# Editing a minibinder against a single-stranded DNA-binding protein

A tryptophan stands out among the aliphatic side chains of a beta sheet in the single-stranded DNA-binding protein of Mycoplasma tauri, the target of this 67-residue minibinder. All structures and binding outcomes here are computed, and none has been measured.

Target sequence: MNKVLLVGWIASDIKLDKTKSNVKYARCSIALRKPGLNDYVDYISLVAWDKIAEYMQKNIKKGSLVSLEGALSTNQYKIDEKIVKQTNVVVKSINLLINNRSNDNPSVNDKNEFDLEQDIILIED

Starting binder: SPPRRGMILLPVRGRRMRVDIVVQDGRATVTIRWRGRVYVYIYRTTDDDSAVFRVVTRALKRVLRLN

Here is the predicted structure of the unmutated complex.
């Protein structure tokens, strides 16, 4: 099993590019805050292919909050005659949670703050 | 079977959002604390991590739409 589940902030620009085989891809990073270490942030490299790459470039920006599912992938590259190994998360699905907006005025109506919604939703695998 | 527990801490607009997850007996209880408010959502789910994650994602979307 190779599964990664992340919620975090997109920390770099999303650039869409193509391989020699004309396959579209996008690279960026995601920022994750470590529990208990308030000043430490993990930056994880992301790769997306084809339709996911296009969706991300079109709809997701640096500073967006996302929820994603992916898998770890290790790639080898030759740079200046050296073998460099790089581990990325390949994005399998991604949900935009905040479209780079954090300025919303909070509602302070206490009567509405504790309006509990109780939904029973069947989740299909 | 014993409950599974999870916690997510999200810095959202300079304010910390705390997400607590308890999964037991085919149900996920997602409690979101943010801006002095508490939101509680109960979903039916399998015990699979991907299924639970999708439920948590849905709860996050609902809270963020309200705010």
């Amino acid at each position: 099993m190779n599964k990664v589940l992340l919620v975090g902030w997109i920390a770099s620009d999303i650039k869409l590019d193509k391989t020699k085989s004309n396959v579209k891809y996008a690279r960026c990073s995601i920022a994750l805050r470590k529990p208990g270490l308030n000043d430490y942030v993990d930056y994880i490299s992301l790769v997306a292919w084809d339709k996911i790459a296009e969706y991300m470039q079109k709809n997701i920006k640096k500073g967006s909050l996302v929820s994603l599912e992916g898998a770890l992938s290790t790639n080898q590259y030759k740079i200046d005659e050296k073998i460099v190994k790089q581990t990325n998360v390949v994005v399998k699905s991604i949900n935009l949670l905040i479209n780079n907006r954090s300025n919303d005025n909070p509602s302070v109506n206490d009567k509405n703050e504790f309006d509990l919604e109780q939904d029973i939703i069947l989740i299909e695998d | 079977s014993p409950p599974r527990r999870g916690m997510i801490l999200l810095p959202v607009r300079g304010r910390r959002m705390r997400v607590d997850i308890v999964v037991q007996d085919g149900r996920a209880t997602v409690t979101i604390r943010w801006r002095g408010r508490v939101y509680v959502y109960i979903y039916r789910t399998t015990d699979d991590d991907s299924a639970v994650f999708r439920v948590v994602t849905r709860a996050l979307k609902r809270v963020l739409r309200l705010n």

That tryptophan is target W9, which hydrogen-bonds to the backbone of P11 in the binder's first strand. The binder's helix lies across the target sheet, placing F53 against target L5 to V7 and S67 to E69, and L60 and L64 against target L97. Each mutant is made from and compared with the parent, the best design so far. Edits always name binder residues.

## 1. T45W+R58F

What happens when loop residue T45 and helix residue R58 become aromatic?

Prediction: The pair is predicted to destabilize the complex, so the parent stays. Neither position holds a lasting target contact before or after. The binder shifts, gaining some first-strand packing but losing the salt bridge from its R54 to target E69. Direct contacts do not explain the shift.

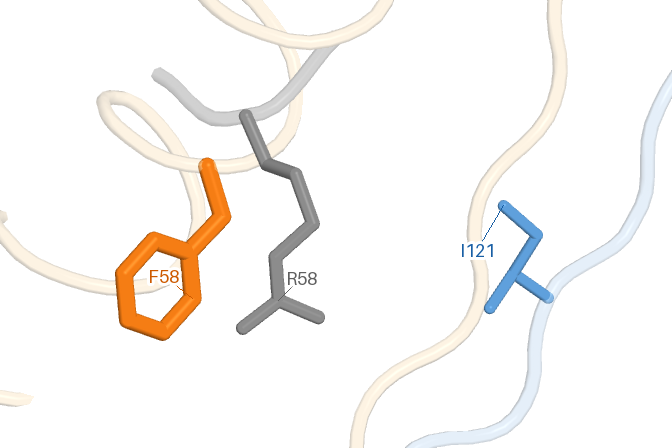
R58F is shown near target I121, with the old side chain gray, the new one orange and the target blue. Here and below, any dashes link polar atoms that lie close in one sampled model; the text counts only contacts that most of the models share.

## 2. R13Y+F53Q

How does the binder fare with tyrosine at loop position 13 and glutamine at helix position 53?

Prediction: These edits are expected to destabilize the complex and are dropped. In the parent, R13 only grazes target N103 and D104, whereas F53 covers a broad patch of sheet. The mutant cannot be placed reliably. Glutamine plausibly makes a poor cover for target L5 and V7, although R13Y may contribute.

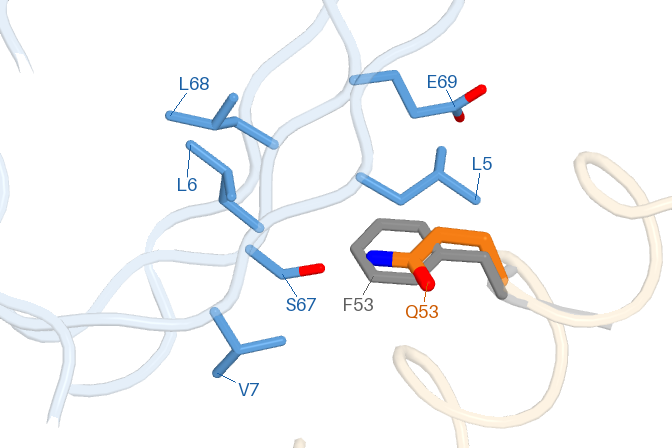
F53Q is overlaid on the parent's pose beside target L5, V7, S67 and E69.

## 3. V40T+R62E

Does it matter if the fourth strand gains a hydroxyl and a helix charge is reversed?

Prediction: Computed stability is about the same, and the parent is kept. Neither position engages the target steadily beforehand. In a shifted pose, binder T40 makes a backbone hydrogen bond with the backbone of target I121, but this brings no evident net benefit.

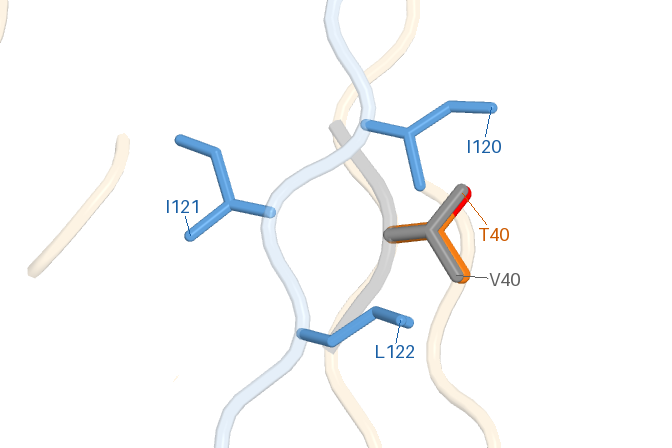
V40T appears with target I120, I121 and L122.

## 4. R5Y+P11E

What follows from putting tyrosine and glutamate into the first strand?

Prediction: The edits are predicted to stabilize the complex, and this mutant becomes the parent. Binder E11 keeps proline's backbone hydrogen bond to target W9 and its packing against target R33, and adds a salt bridge to that arginine. The pose shifts, bringing binder M7, I8 and L9 against target P35, V7 and R33, respectively. Charge pairing is a plausible cause, as is removing a proline from a strand. Position 5 makes no lasting contact either way, but its share cannot be separated.

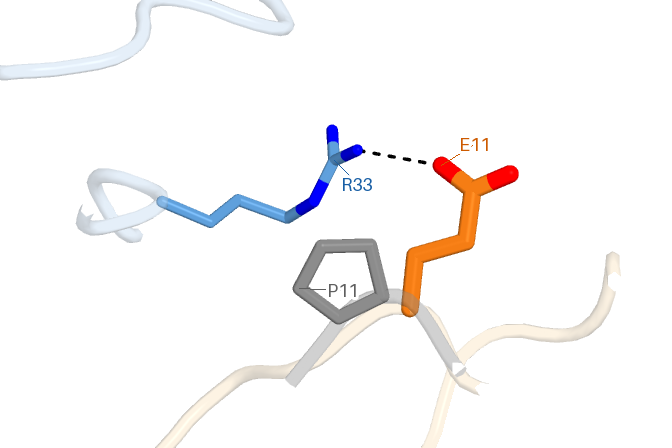
P11E is shown beside target R33.

## 5. V38W+R44T

What if the fourth strand gains bulk at one end and loses a charge at the other?

Prediction: The modelled complex is destabilized, so neither edit is kept. Binder W38 pairs its backbone with target D119, which valine only brushed. However, T44 gives up arginine's salt bridge to target E124, and binder I42 stops packing against target L122. These losses may outweigh the new bond.

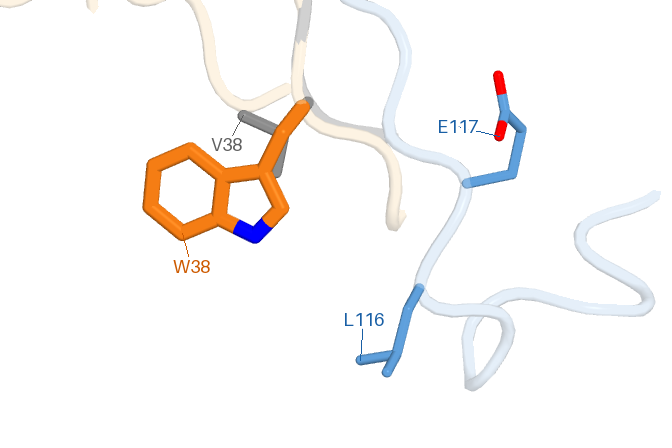
V38W appears near target L116 and E117.

## 6. R27W+Y41L

How do tryptophan in the third strand and leucine in the fourth affect the complex?

Prediction: They are predicted to destabilize it, and the parent stands. Binder position 27 loses a faint contact with target E124, while position 41 moves from target I121 to L122. Binder V38 and V40 gain backbone bonds to target I120, but I42 loses its bond to target I123. This suggests that the target's C-terminal tail slips into a less favorable register.

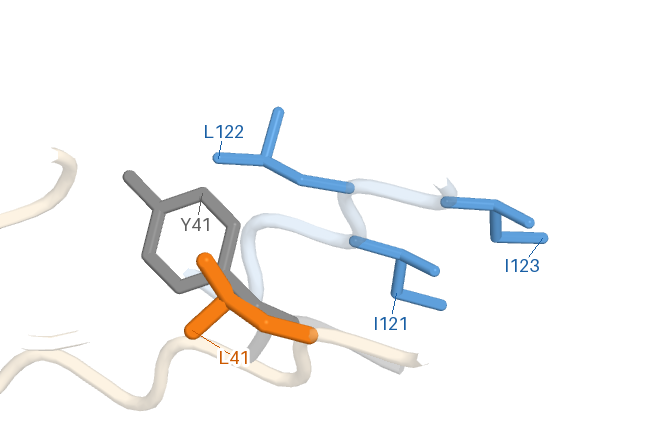
Y41L is shown with target I121, L122 and I123.

## 7. S1D+G6H

What do aspartate at the N-terminus and histidine in the first strand do?

Prediction: Predicted stability hardly changes, and the pair is set aside. Neither position has a persistent target contact in either design. Elsewhere, binder L9 gains packing against target P35, while two binder residues, I42 and R44, lose contacts with the tail.

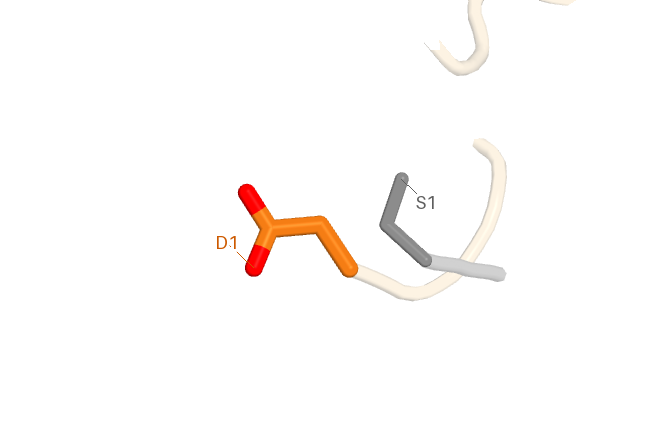
S1D is shown with no target residue close enough to draw.

## 8. Y43H+L64A

What comes of histidine in the fourth strand and alanine near the helix end?

Prediction: The complex is expected to be about as stable as before, so the parent remains. Binder H43 trades tyrosine's packing against target I123 for a hydrogen bond to target D125. Binder A64 still meets target I98 but no longer reaches L97. The pose shifts, and new packing, including binder V12 against target I98, may compensate.

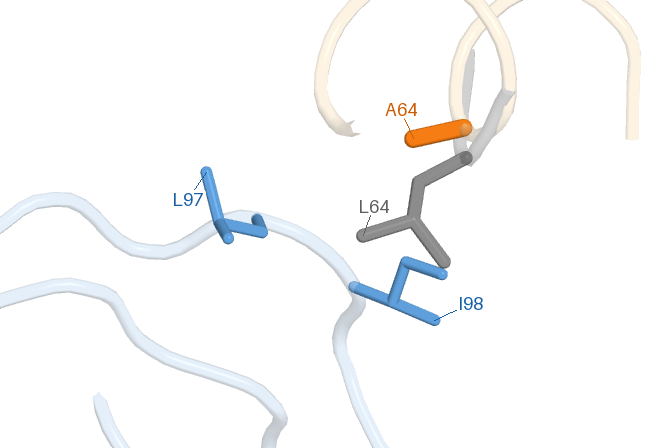
L64A appears beside target L97 and I98.

## 9. R35A+L60K

What if a loop loses an arginine while the helix gains a lysine?

Prediction: This combination is predicted to destabilize the complex greatly and is discarded. The parent's R35 only skims target V108 and N109, but its L60 rests against target V7 and L97. No dependable pose emerges for the mutant. A charge between those hydrophobic side chains would probably be costly, though the edits are not tested apart.

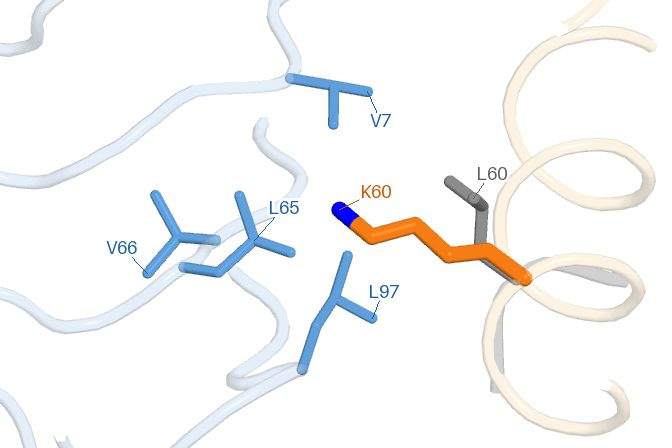
L60K is overlaid on the parent's pose near target V7, L65 and L97.

## 10. E11R+L60Q

How does the complex respond to arginine in the first strand and glutamine in the helix?

Prediction: Severe destabilization is predicted, and the parent is retained. The mutant's placement is uncertain, so any explanation rests on the old contacts. Binder R11 would face target R33 with a like charge in place of a salt bridge, and Q60 would bring a polar amide to target V7 and L97. Either could hurt.

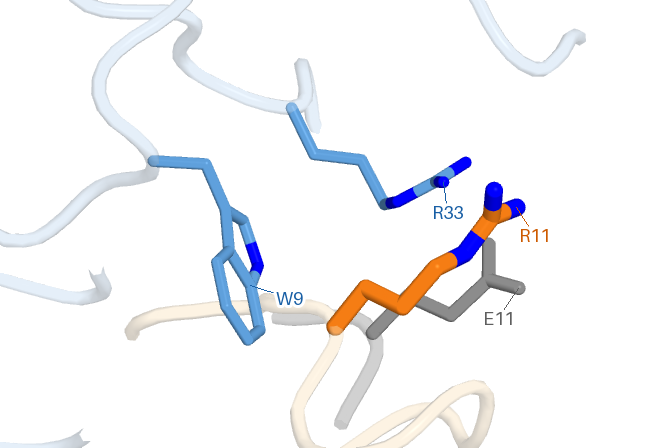
E11R is overlaid on the parent's pose beside target W9 and R33.

## 11. Y41V+D49E

What results from a smaller side chain in the fourth strand and a longer acid in the helix?

Prediction: Modelled stability stays level, and neither edit is carried forward. Binder position 41 switches from target I121 to I123, while binder V38 and Y39 take up I121. Position 49 still only grazes target L5. The tail appears able to settle in more than one way.

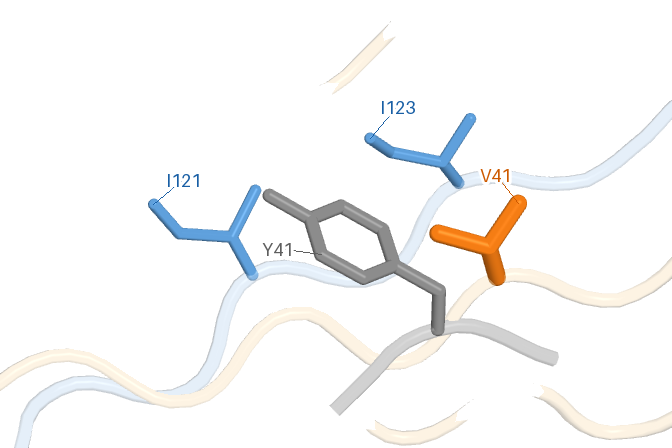
Y41V is shown with target I121 and I123.

## 12. L10Q+F53I

What happens with glutamine in the first strand and isoleucine in the helix?

Prediction: Together they are predicted to destabilize the complex, so the parent stays. Binder Q10 exchanges packing against target V7 for hydrogen bonds to target W9 and the backbone of V7 and A31. Binder I53 reaches only target L5 and S67 within phenylalanine's former patch, and the salt bridge from binder R54 to target E69 disappears. The new polar bonds apparently do not repay these losses.

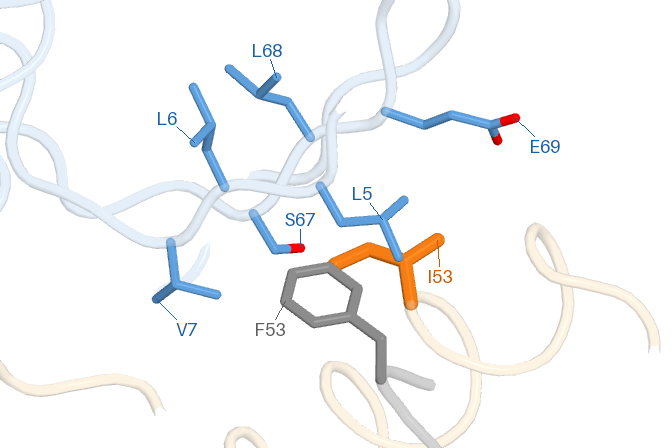
F53I appears with target L5, V7, S67 and E69.

## 13. I42T+R62E

Do threonine in the fourth strand and glutamate in the helix alter stability?

Prediction: No appreciable change is predicted, and the parent is kept. The pose shifts, and both positions let go of the tail: binder I42 had held target L122 and I123, and R62 had leaned on target I123. These particular contacts may contribute little.

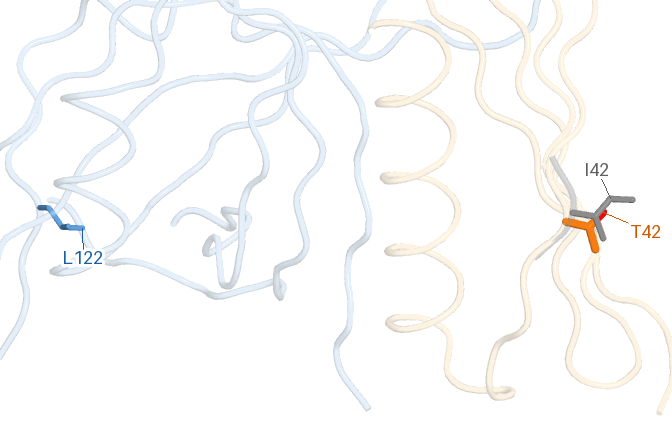
I42T is shown beside target L122.

## 14. I42V+D49I

What if strand position 42 shrinks and helix position 49 turns hydrophobic?

Prediction: The computed complex is about equally stable, so the edits are left behind. Binder V42 preserves the packing against target L122 and the backbone bond to I123. Binder I49 now rests on target L5, a gain perhaps offset as binder I8 and L9 leave target V7 and R33.

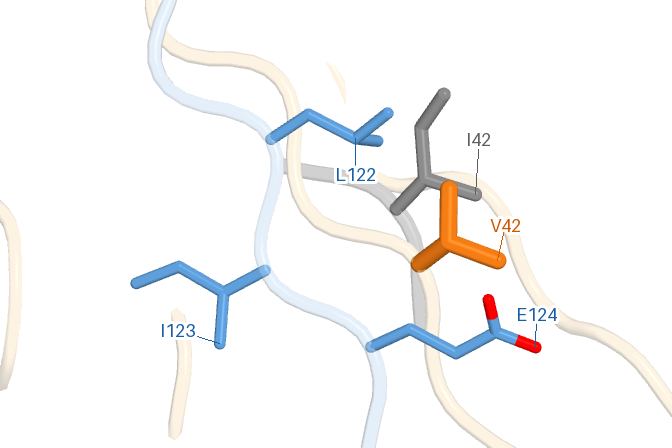
I42V appears with target L122, I123 and E124.

## 15. R54M+L60R

What is the effect of methionine at 54 and arginine at 60 in the helix?

Prediction: The pair is expected to destabilize the complex sharply and is dropped. No trustworthy pose is found. Binder M54 cannot form arginine's salt bridge to target E69, and R60 would put a charge against target V7 and L97. Three different pairs with a polar or charged residue at 60 fare this badly, which suggests that the position needs hydrophobic packing.

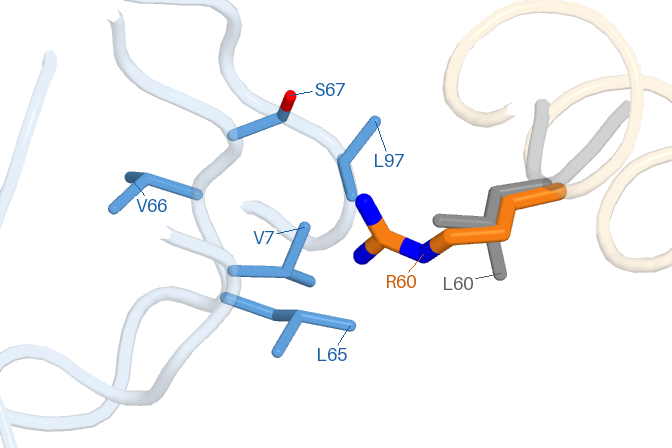
L60R is overlaid on the parent's pose near target V7, L65 and L97.

## 16. I42W+D49L

How do tryptophan at strand position 42 and leucine at helix position 49 compare with the parent's residues?

Prediction: They are predicted to destabilize the complex and are not kept. Binder L49 meets target L5, and W42 lies against target I123 without the former backbone bond. The pose shifts, and binder M7, I8 and L9 lose packing. Since mutants with threonine or valine at 42 are tolerated, tryptophan's bulk may be displacing the binder, though L49 could share the blame.

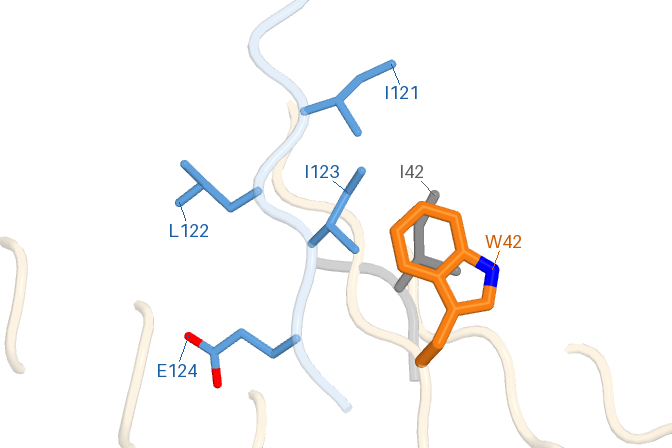
I42W is shown with target I121 through E124.

## 17. S1D+R16L

What happens when the N-terminal aspartate is paired with leucine in the second strand?

Prediction: This pair is predicted to stabilize the complex, making the mutant the new parent. Binder position 16 gives up a salt bridge to target D39 and packs against target R33 instead. Leucine may suit that arginine's hydrocarbon stem while removing a nearby like charge. Tail contacts also rearrange, with binder R37 gaining a salt bridge to target D119. Binder D1 has no lasting contact and also appears in the neutral mutant 7, which hints at R16L without isolating it.

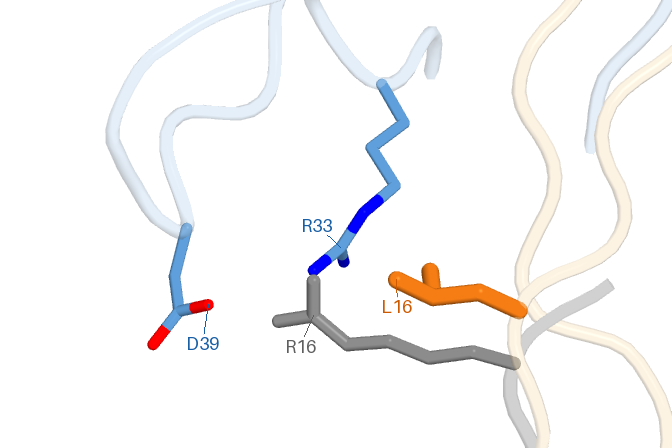
R16L appears with target R33 and D39.

## 18. I8L+L10M

What do two conservative hydrophobic swaps in the first strand do?

Prediction: Destabilization is predicted, so the parent holds. Binder M10 still lies against target V7, but L8 only brushes it. Binder M7 and L9 lose packing, and E11 loses its backbone bond to target W9, despite gains along the helix. Side-chain shape seems to matter for seating this strand.

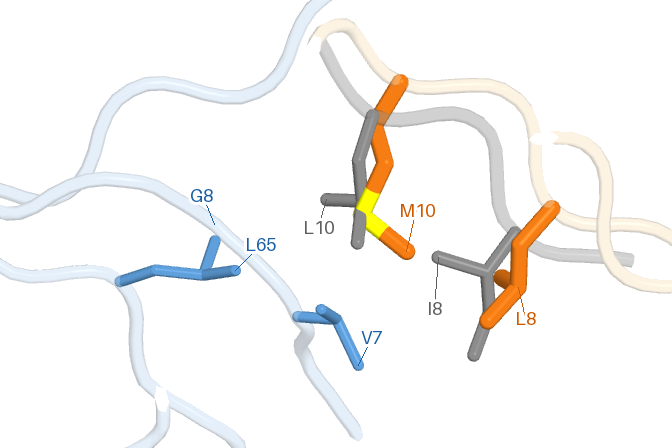
I8L+L10M is shown with target V7, G8 and L65.

## What this target wants from a binder

The best design is mutant 17, which carries S1D+R5Y+P11E+R16L. Its complex is predicted to be far more stable than the starting one, with moderate confidence in the modelled interface.

Final binder: DPPRYGMILLEVRGRLMRVDIVVQDGRATVTIRWRGRVYVYIYRTTDDDSAVFRVVTRALKRVLRLN

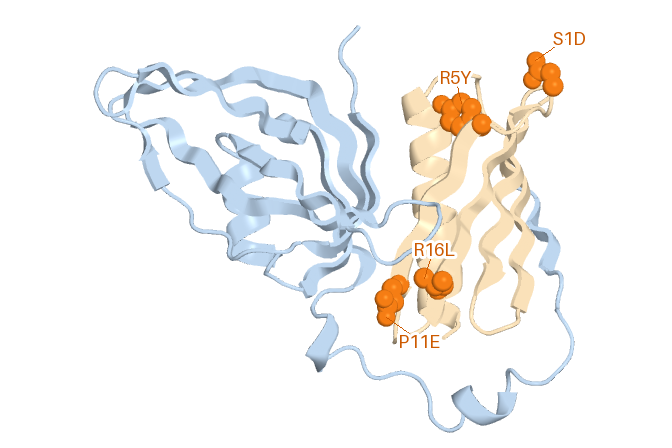
The final complex shows the target in pale blue and the binder in pale orange, with side chains changed from the start as orange spheres.

The predictions favor a helix that covers the target's hydrophobic sheet, with a broad aromatic ring at binder position 53 and leucine at 60, against target V7 and L97. Binder T57 and K61 add hydrogen bonds to target S67 and N95, though neither is varied. Around target R33, the favored binder has an acid at 11 and an aliphatic side chain at 16, while its I8 and L10 seat the first strand on target V7.

The binder's fourth strand pairs with the target's tail, from D119 to I123, and looks more forgiving. Mutants with valine at 41, or valine or threonine at 42, keep their predicted stability, although those with leucine at 41 or tryptophan at 42 do not.

Because every edit comes paired with another, these preferences remain inferences. The predictions weigh against a smaller side chain at binder position 53, a positive charge at 11, reshaping at 8 and 10, and above all a polar or charged residue at 60.